Editing a minibinder against a bacterial TlpA family protein disulfide reductase

The target, a TlpA family reductase: MKSFLTVALATLMLASVGCGQAGDKQTAVKVEDAKKLSFTYKTTDGELVDARQFYGKVVIVDIWDTWCGPCRKGIPHFVDLYEQYKGQVEIVGLAFGREGAPKVKAFADQMKINYPNGIFSEEAAKQFGQPRSIPTCFIIGKNGEIAETVVGYRPKEFFEQKIQSLLKA

The starting design, a 72-residue minibinder: MTREEIREEVKELYEPLSAGLEPEDIRAMSDDDSVTAFARKLGLWKLTDEQEAWIREAVREARAEYFARLAA

Structure prediction before any mutation:
Amino acid sequence: MKSFLTVALATLMLASVGCGQAGDKQTAVKVEDAKKLSFTYKTTDGELVDARQFYGKVVIVDIWDTWCGPCRKGIPHFVDLYEQYKGQVEIVGLAFGREGAPKVKAFADQMKINYPNGIFSEEAAKQFGQPRSIPTCFIIGKNGEIAETVVGYRPKEFFEQKIQSLLKA
Amino acid sequence: MTREEIREEVKELYEPLSAGLEPEDIRAMSDDDSVTAFARKLGLWKLTDEQEAWIREAVREARAEYFARLAA
Repeated sequence: MKSFLTVALATLMLASVGCGQAGDKQTAVKVEDAKKLSFTYKTTDGELVDARQFYGKVVIVDIWDTWCGPCRKGIPHFVDLYEQYKGQVEIVGLAFGREGAPKVKAFADQMKINYPNGIFSEEAAKQFGQPRSIPTCFIIGKNGEIAETVVGYRPKEFFEQKIQSLLKA
Repeated sequence: MTREEIREEVKELYEPLSAGLEPEDIRAMSDDDSVTAFARKLGLWKLTDEQEAWIREAVREARAEYFARLAA
């Protein structure tokens, strides 16, 4: 009785935590155990960017797409925050779908997005996993470590509070 | 992934995706957007023609079921 309960509890803990979507699929990209930003992405203009260049800044990575209403609702917030905290905060939009750079670029121009956008890559998936829904945002501290994962729409004040906290750290 | 594994995974994943979106947003997704979105959710970055067809089938089926439930 005692030995069986111990094994069952340990197995349940590992199964419930270790059974994340990224880790269980045969063909899925596995989430790496990297604590710091280490991925590359391609901008909508075709430029390859190494996210490690953002060390020293608070970074918001917004996983979104043009068809996503809640994502579009949040875009004006990020436009304001990017301008307000220029030099201290980096914001990167990574479009989720493969219809890719021209569609995203045209939409970004129409929405007057002032921060970089690119395409969600396999390398980014190794770092962030495959989001089950969008928008999903990752808030990264100045040391390059992911401080928070935010699923769903949040008002501007939510992100501003996180930014201010991480800038002081 | 097999055809049946893809069908089951898309069916399971469809409800969380649609629950976070309004029906209008779902109607605005092209078939190609849907195929790519679910390929990414499944961690499939390079699709064979067969896998793409299987995902397209599964998404169309799940979408039809979603709108049938919505109309009820």

The site lay largely on the target's loops. At one end, target Trp67 met binder Leu17, Leu21, Met29 and Asp33. Target Phe96 met Arg40 and Lys41 of the binder's third helix, while the binder's Trp45, in the following loop, rested against target Phe120, Ser121, Glu122 and Ala125. Salt bridges joined binder Asp25, Asp33 and Glu52 to target Arg72, Lys103 and Arg98, respectively.

Every structure and effect described here came from computational prediction, and none was measured.

The first candidate put serine in place of binder Leu44, and its predicted affinity trailed far behind that of the starting design. This loop leucine had no steady contact with the target, yet the edited binder could not be placed reliably. Its hydrophobic side chain may have supported the loop carrying Trp45.

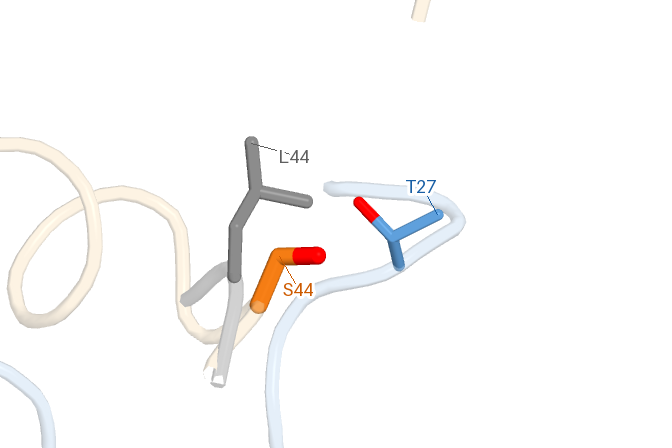
Serine in place of Leu44, overlaid on the earlier pose near target Thr27, with the old side chain gray, the new one orange and target residues blue. The close-ups each come from a single predicted structure, whose polar contacts are dashed; only those that persist from model to model count as bonds in the text.

Phenylalanine in place of Leu13, together with methionine in place of Gly43, reduced predicted binding. Leu13, in the first helix, had leaned on target Arg132, and the loop glycine had grazed target Gln130. Both edits added bulk, but with no trustworthy pose, neither could be singled out.

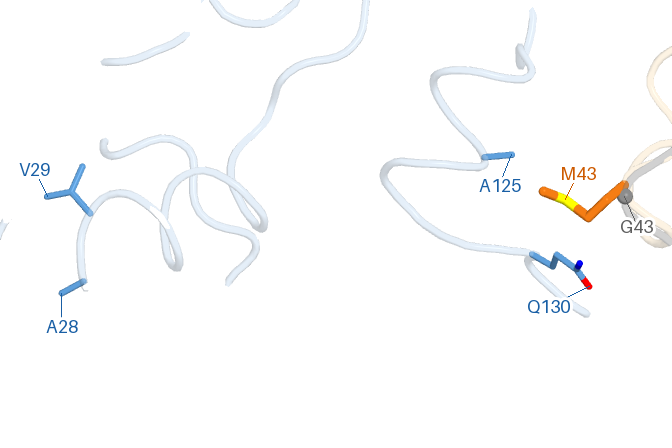
Methionine in place of Gly43, with target Ala28, Val29, Ala125 and Gln130.

A candidate with tryptophan in place of Glu9 was set against the starting design, and its modelled binding was far inferior. This first-helix position had no regular partner on the target, and the new pose was uncertain, so the contacts left the loss unexplained.

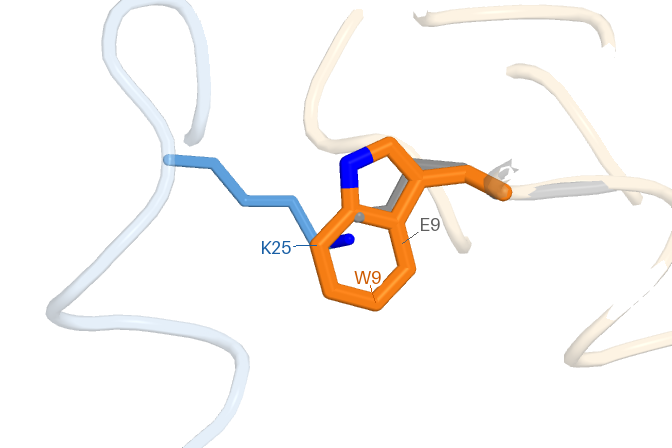
Tryptophan in place of Glu9, overlaid on the earlier pose near target Lys25.

Next came valine in place of Lys41, and predicted affinity improved. The lysine had lain against target Phe96 and hydrogen-bonded to the backbone of target Arg132, whereas valine simply packed against Arg132. Removing a positive charge beside an arginine may have outweighed the lost bond. This became the best design so far.

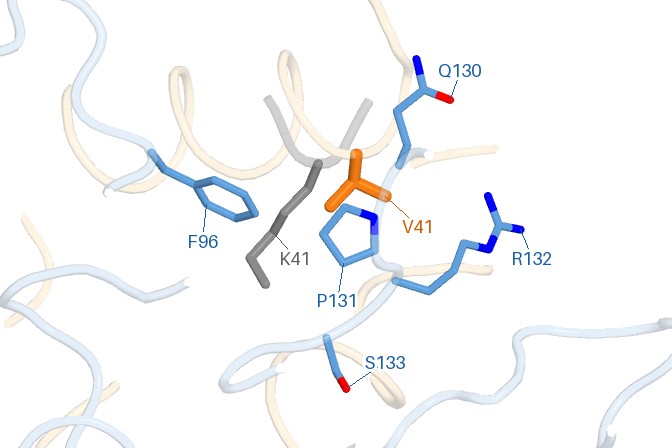
Valine in place of Lys41, with target Phe96 and Gln130 through Ser133.

With methionine in place of Ala37, expected affinity was lowered relative to that new best. The third-helix alanine had touched target Trp67. Methionine reached target Phe96 as well, while binder Thr36 lost contact with that ring. The longer side chain may have crowded a space suited to a small one.

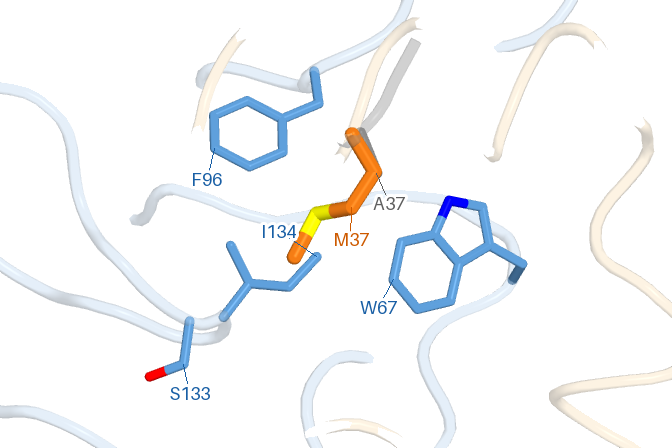
Methionine in place of Ala37, with target Trp67, Phe96, Ser133 and Ile134.

The predicted affinity conferred by phenylalanine in place of Arg40 fell far short of the best design so far. Arginine had both packed against target Phe96 and hydrogen-bonded to its backbone. Phenylalanine kept the packing, reached target Phe120 and Pro131, and made a backbone hydrogen bond to target Gln130. However, the bond to Phe96 vanished, binder Thr36 left target Gly97, and binder Asp33 came near the like-charged target Glu99. The extra packing apparently could not compensate.

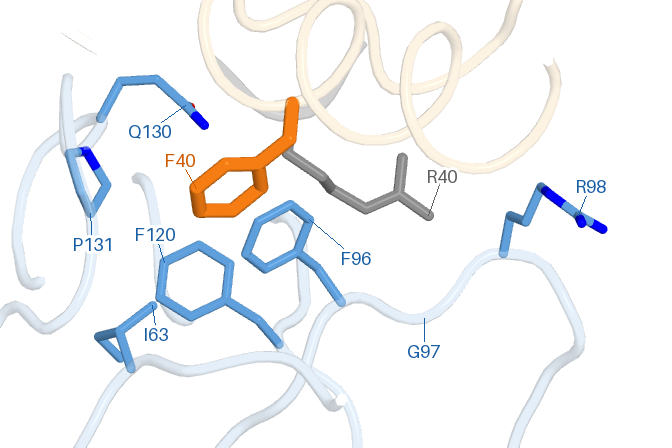
Phenylalanine in place of Arg40, with target residues including Phe96, Phe120, Gln130 and Pro131.

Pairing phenylalanine in place of Leu13 with serine in place of Asp25 reduced computed binding. Position 13 still met target Arg132, but position 25, in the second helix, traded its salt bridge with target Arg72 for a hydrogen bond to the backbone of target Gly69. Binder Thr36 and Ala37 also parted from target Phe96 and Trp67, respectively. The lost charge pair was a plausible cause, though this candidate could not separate the edits.

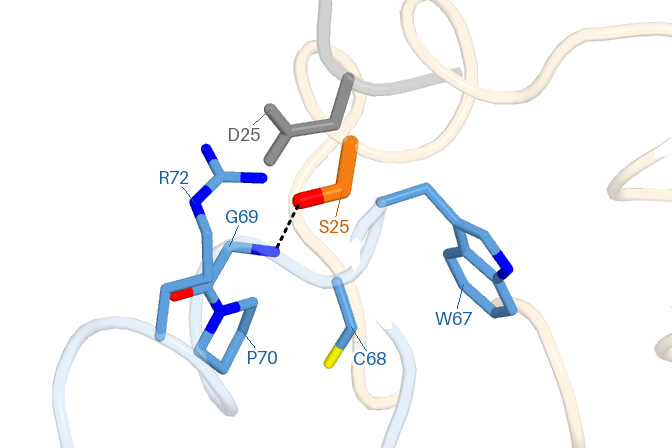
Serine in place of Asp25, with target Trp67 through Pro70 and Arg72.

A candidate with asparagine in place of Leu17 and alanine in place of Thr36 proved far inferior in predicted binding. The first-helix leucine had brushed target Arg132 and Ser133, whereas asparagine made no consistent contact. In the third helix, alanine kept threonine's contacts with target Gly97 and Arg98 but not Phe96. The pose moved, and binder Leu13 left target Arg132. Both edits removed nonpolar surface, and either may have loosened the fit.

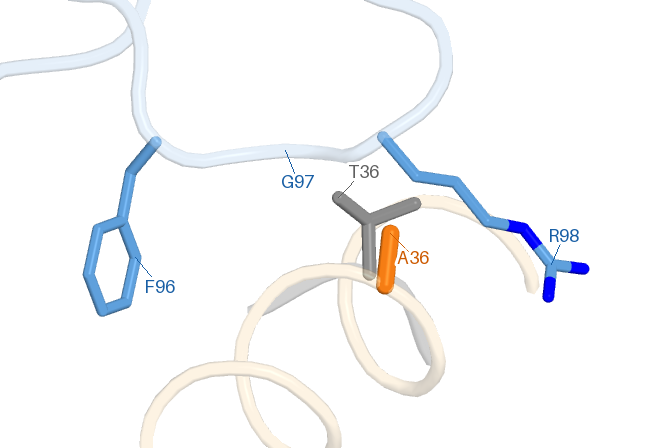
Alanine in place of Thr36, with target Phe96, Gly97 and Arg98.

Next came serine in place of Asp25 on its own, and predicted affinity worsened sharply. The salt bridge with target Arg72 disappeared and serine found no lasting partner. The binder shifted, separating its Leu21, Asp33 and Thr36 from target Pro70, Trp67 and Phe96, respectively. This suggested that the charge pair helped hold the binder in register.

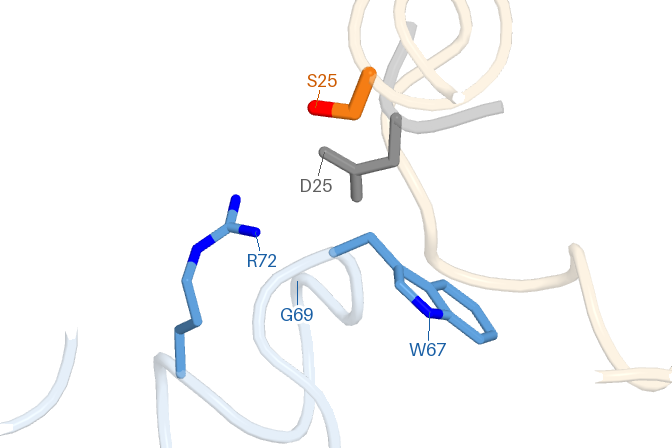
Serine in place of Asp25, with target Trp67, Gly69 and Arg72.

With isoleucine in place of Val41 and glutamate in place of Trp45, expected affinity was greatly lowered. Valine had rested on target Arg132 and tryptophan on the patch around target Phe120, but no dependable pose emerged for their replacements. Swapping a broad ring for an acid near target Glu122 seemed the harsher change, although isoleucine could also have contributed.

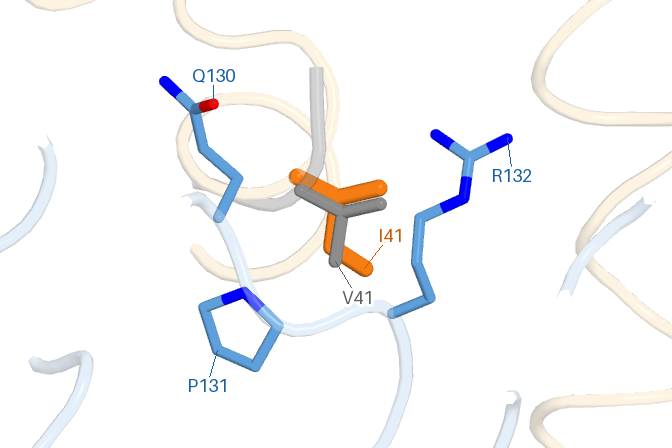
Isoleucine in place of Val41, overlaid on the earlier pose with target Gln130, Pro131 and Arg132.

The modelled affinity conferred by aspartate in place of Trp45 trailed far behind that of the best design so far. This single edit was enough to leave the binder's placement uncertain. A short acid presumably could not cover target Phe120, Ser121, Glu122 and Ala125 as the flat indole ring had.

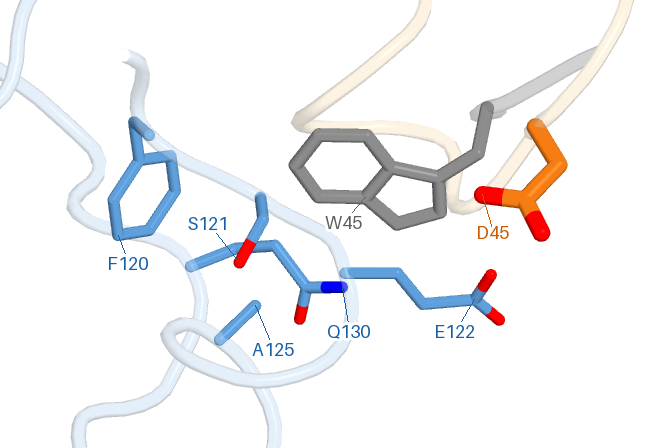
Aspartate in place of Trp45, overlaid on the earlier pose with target Phe120 through Glu122, Ala125 and Gln130.

Methionine in place of Leu21, together with aspartate in place of Glu52, improved predicted binding. The loop leucine had touched target Trp67, Cys68 and Pro70, while methionine touched only Trp67. In the fourth helix, the shorter acid gave up the salt bridge and merely grazed target Arg98, and binder Thr36 left target Phe96. Flexible methionine may have suited the tryptophan ring, but the thinner contacts did not explain the gain, and neither edit was tested alone. Both were carried forward.

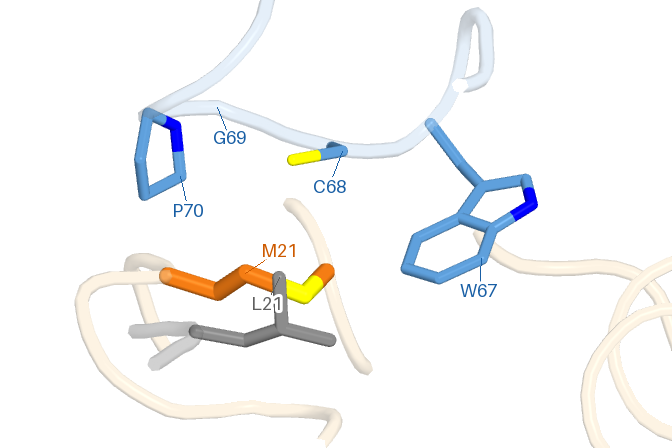
Methionine in place of Leu21, with target Trp67 through Pro70.

A candidate with proline in place of Gly43 and alanine in place of Trp45 was set against this new best, and its computed binding was far inferior. Glycine had lightly touched target Thr27 and Gln130, and tryptophan had still covered its patch. The new pose was unreliable. Proline may have strained the loop, alanine may have left the patch bare, or both.

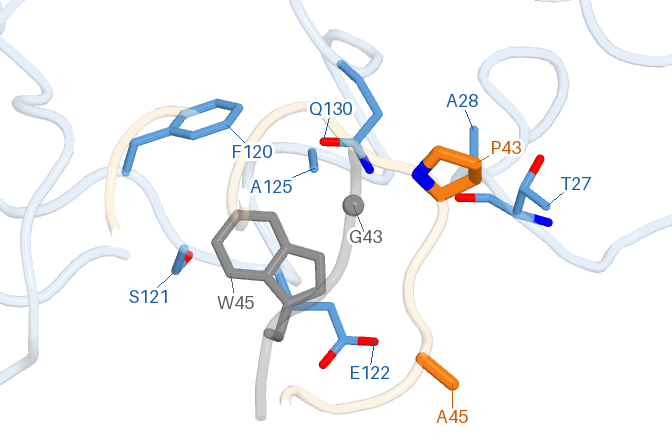
Proline in place of Gly43 and alanine in place of Trp45, overlaid on the earlier pose with target residues including Thr27, Phe120, Ala125 and Gln130.

Then came alanine in place of Val59, and predicted affinity improved. Neither residue at this fourth-helix position made regular contact with the target, so the interface offered no explanation. Alanine favors helices more than branched valine does and may have steadied the fold. This became the best design so far.

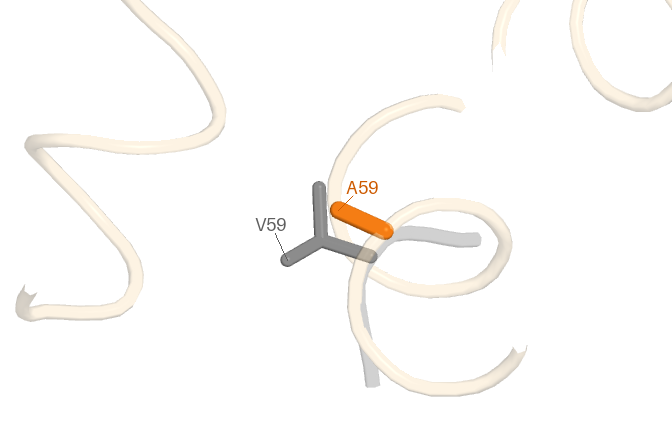
Alanine in place of Val59, with no target residue near enough to be drawn.

With lysine in place of Trp45, expected affinity was greatly lowered. The ring's contacts around target Phe120 gave way to an uncertain pose, even though lysine could in principle pair with target Glu122. Since both positive and negative replacements fared badly, the missing ring seemed a likelier cause than charge repulsion.

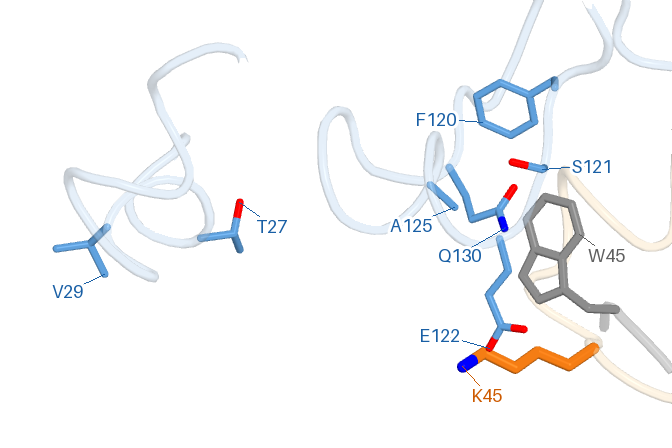
Lysine in place of Trp45, with target residues including Phe120, Ser121, Glu122 and Ala125.

The predicted affinity conferred by serine in place of Lys46 roughly equalled that of the best design so far. Neither side chain at this loop position engaged the target consistently, which fitted the lack of effect. Lysine was retained.

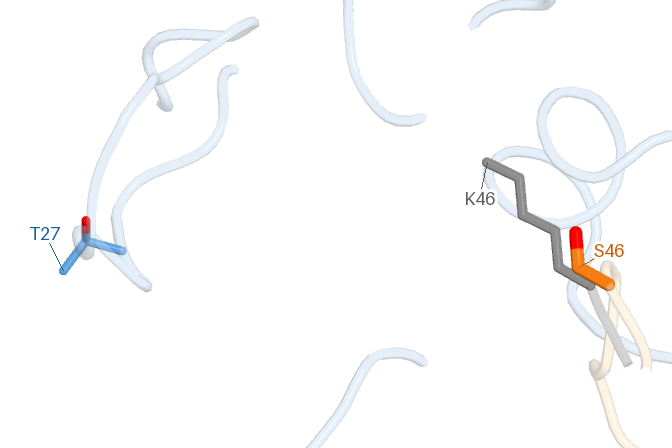
Serine in place of Lys46, with target Thr27.

The best design overall: MTREEIREEVKELYEPLSAGMEPEDIRAMSDDDSVTAFARVLGLWKLTDEQDAWIREAAREARAEYFARLAA

It differed from the start by Met21, Val41, Asp52 and Ala59. Its predicted binding was far better than the starting design's, and its interface was modelled with confidence.

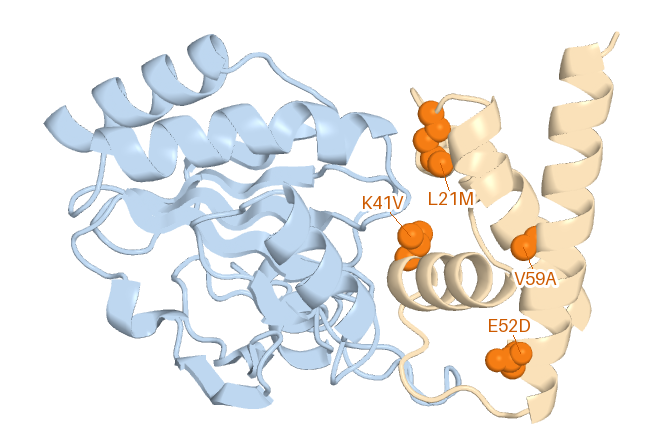
The final complex, with the target pale blue, the binder pale orange and the side chains that differ from the start as orange spheres.

The predictions favored a binder that covered the target's aromatic side chains. Binder Leu17, Met21, Met29, Asp33 and a small Ala37 gathered around target Trp67. Binder Arg40 supplied both packing and a hydrogen bond at target Phe96, with Thr36 against the neighboring Gly97. A compact, uncharged Val41 met target Phe96 and joined Leu13 against target Arg132. The large ring of Trp45 covered the patch around target Phe120, and every candidate lacking it fared far worse. Acids at binder positions 25 and 33 paired with target Arg72 and Lys103, while the salt bridge from position 52 appeared dispensable.

The predictions argued against replacing Trp45 or Asp25, enlarging Ala37, or trading Arg40 for an aromatic ring. Away from the direct contacts, they favored leucine over serine at binder position 44, glutamate over tryptophan at 9, and alanine over valine at 59.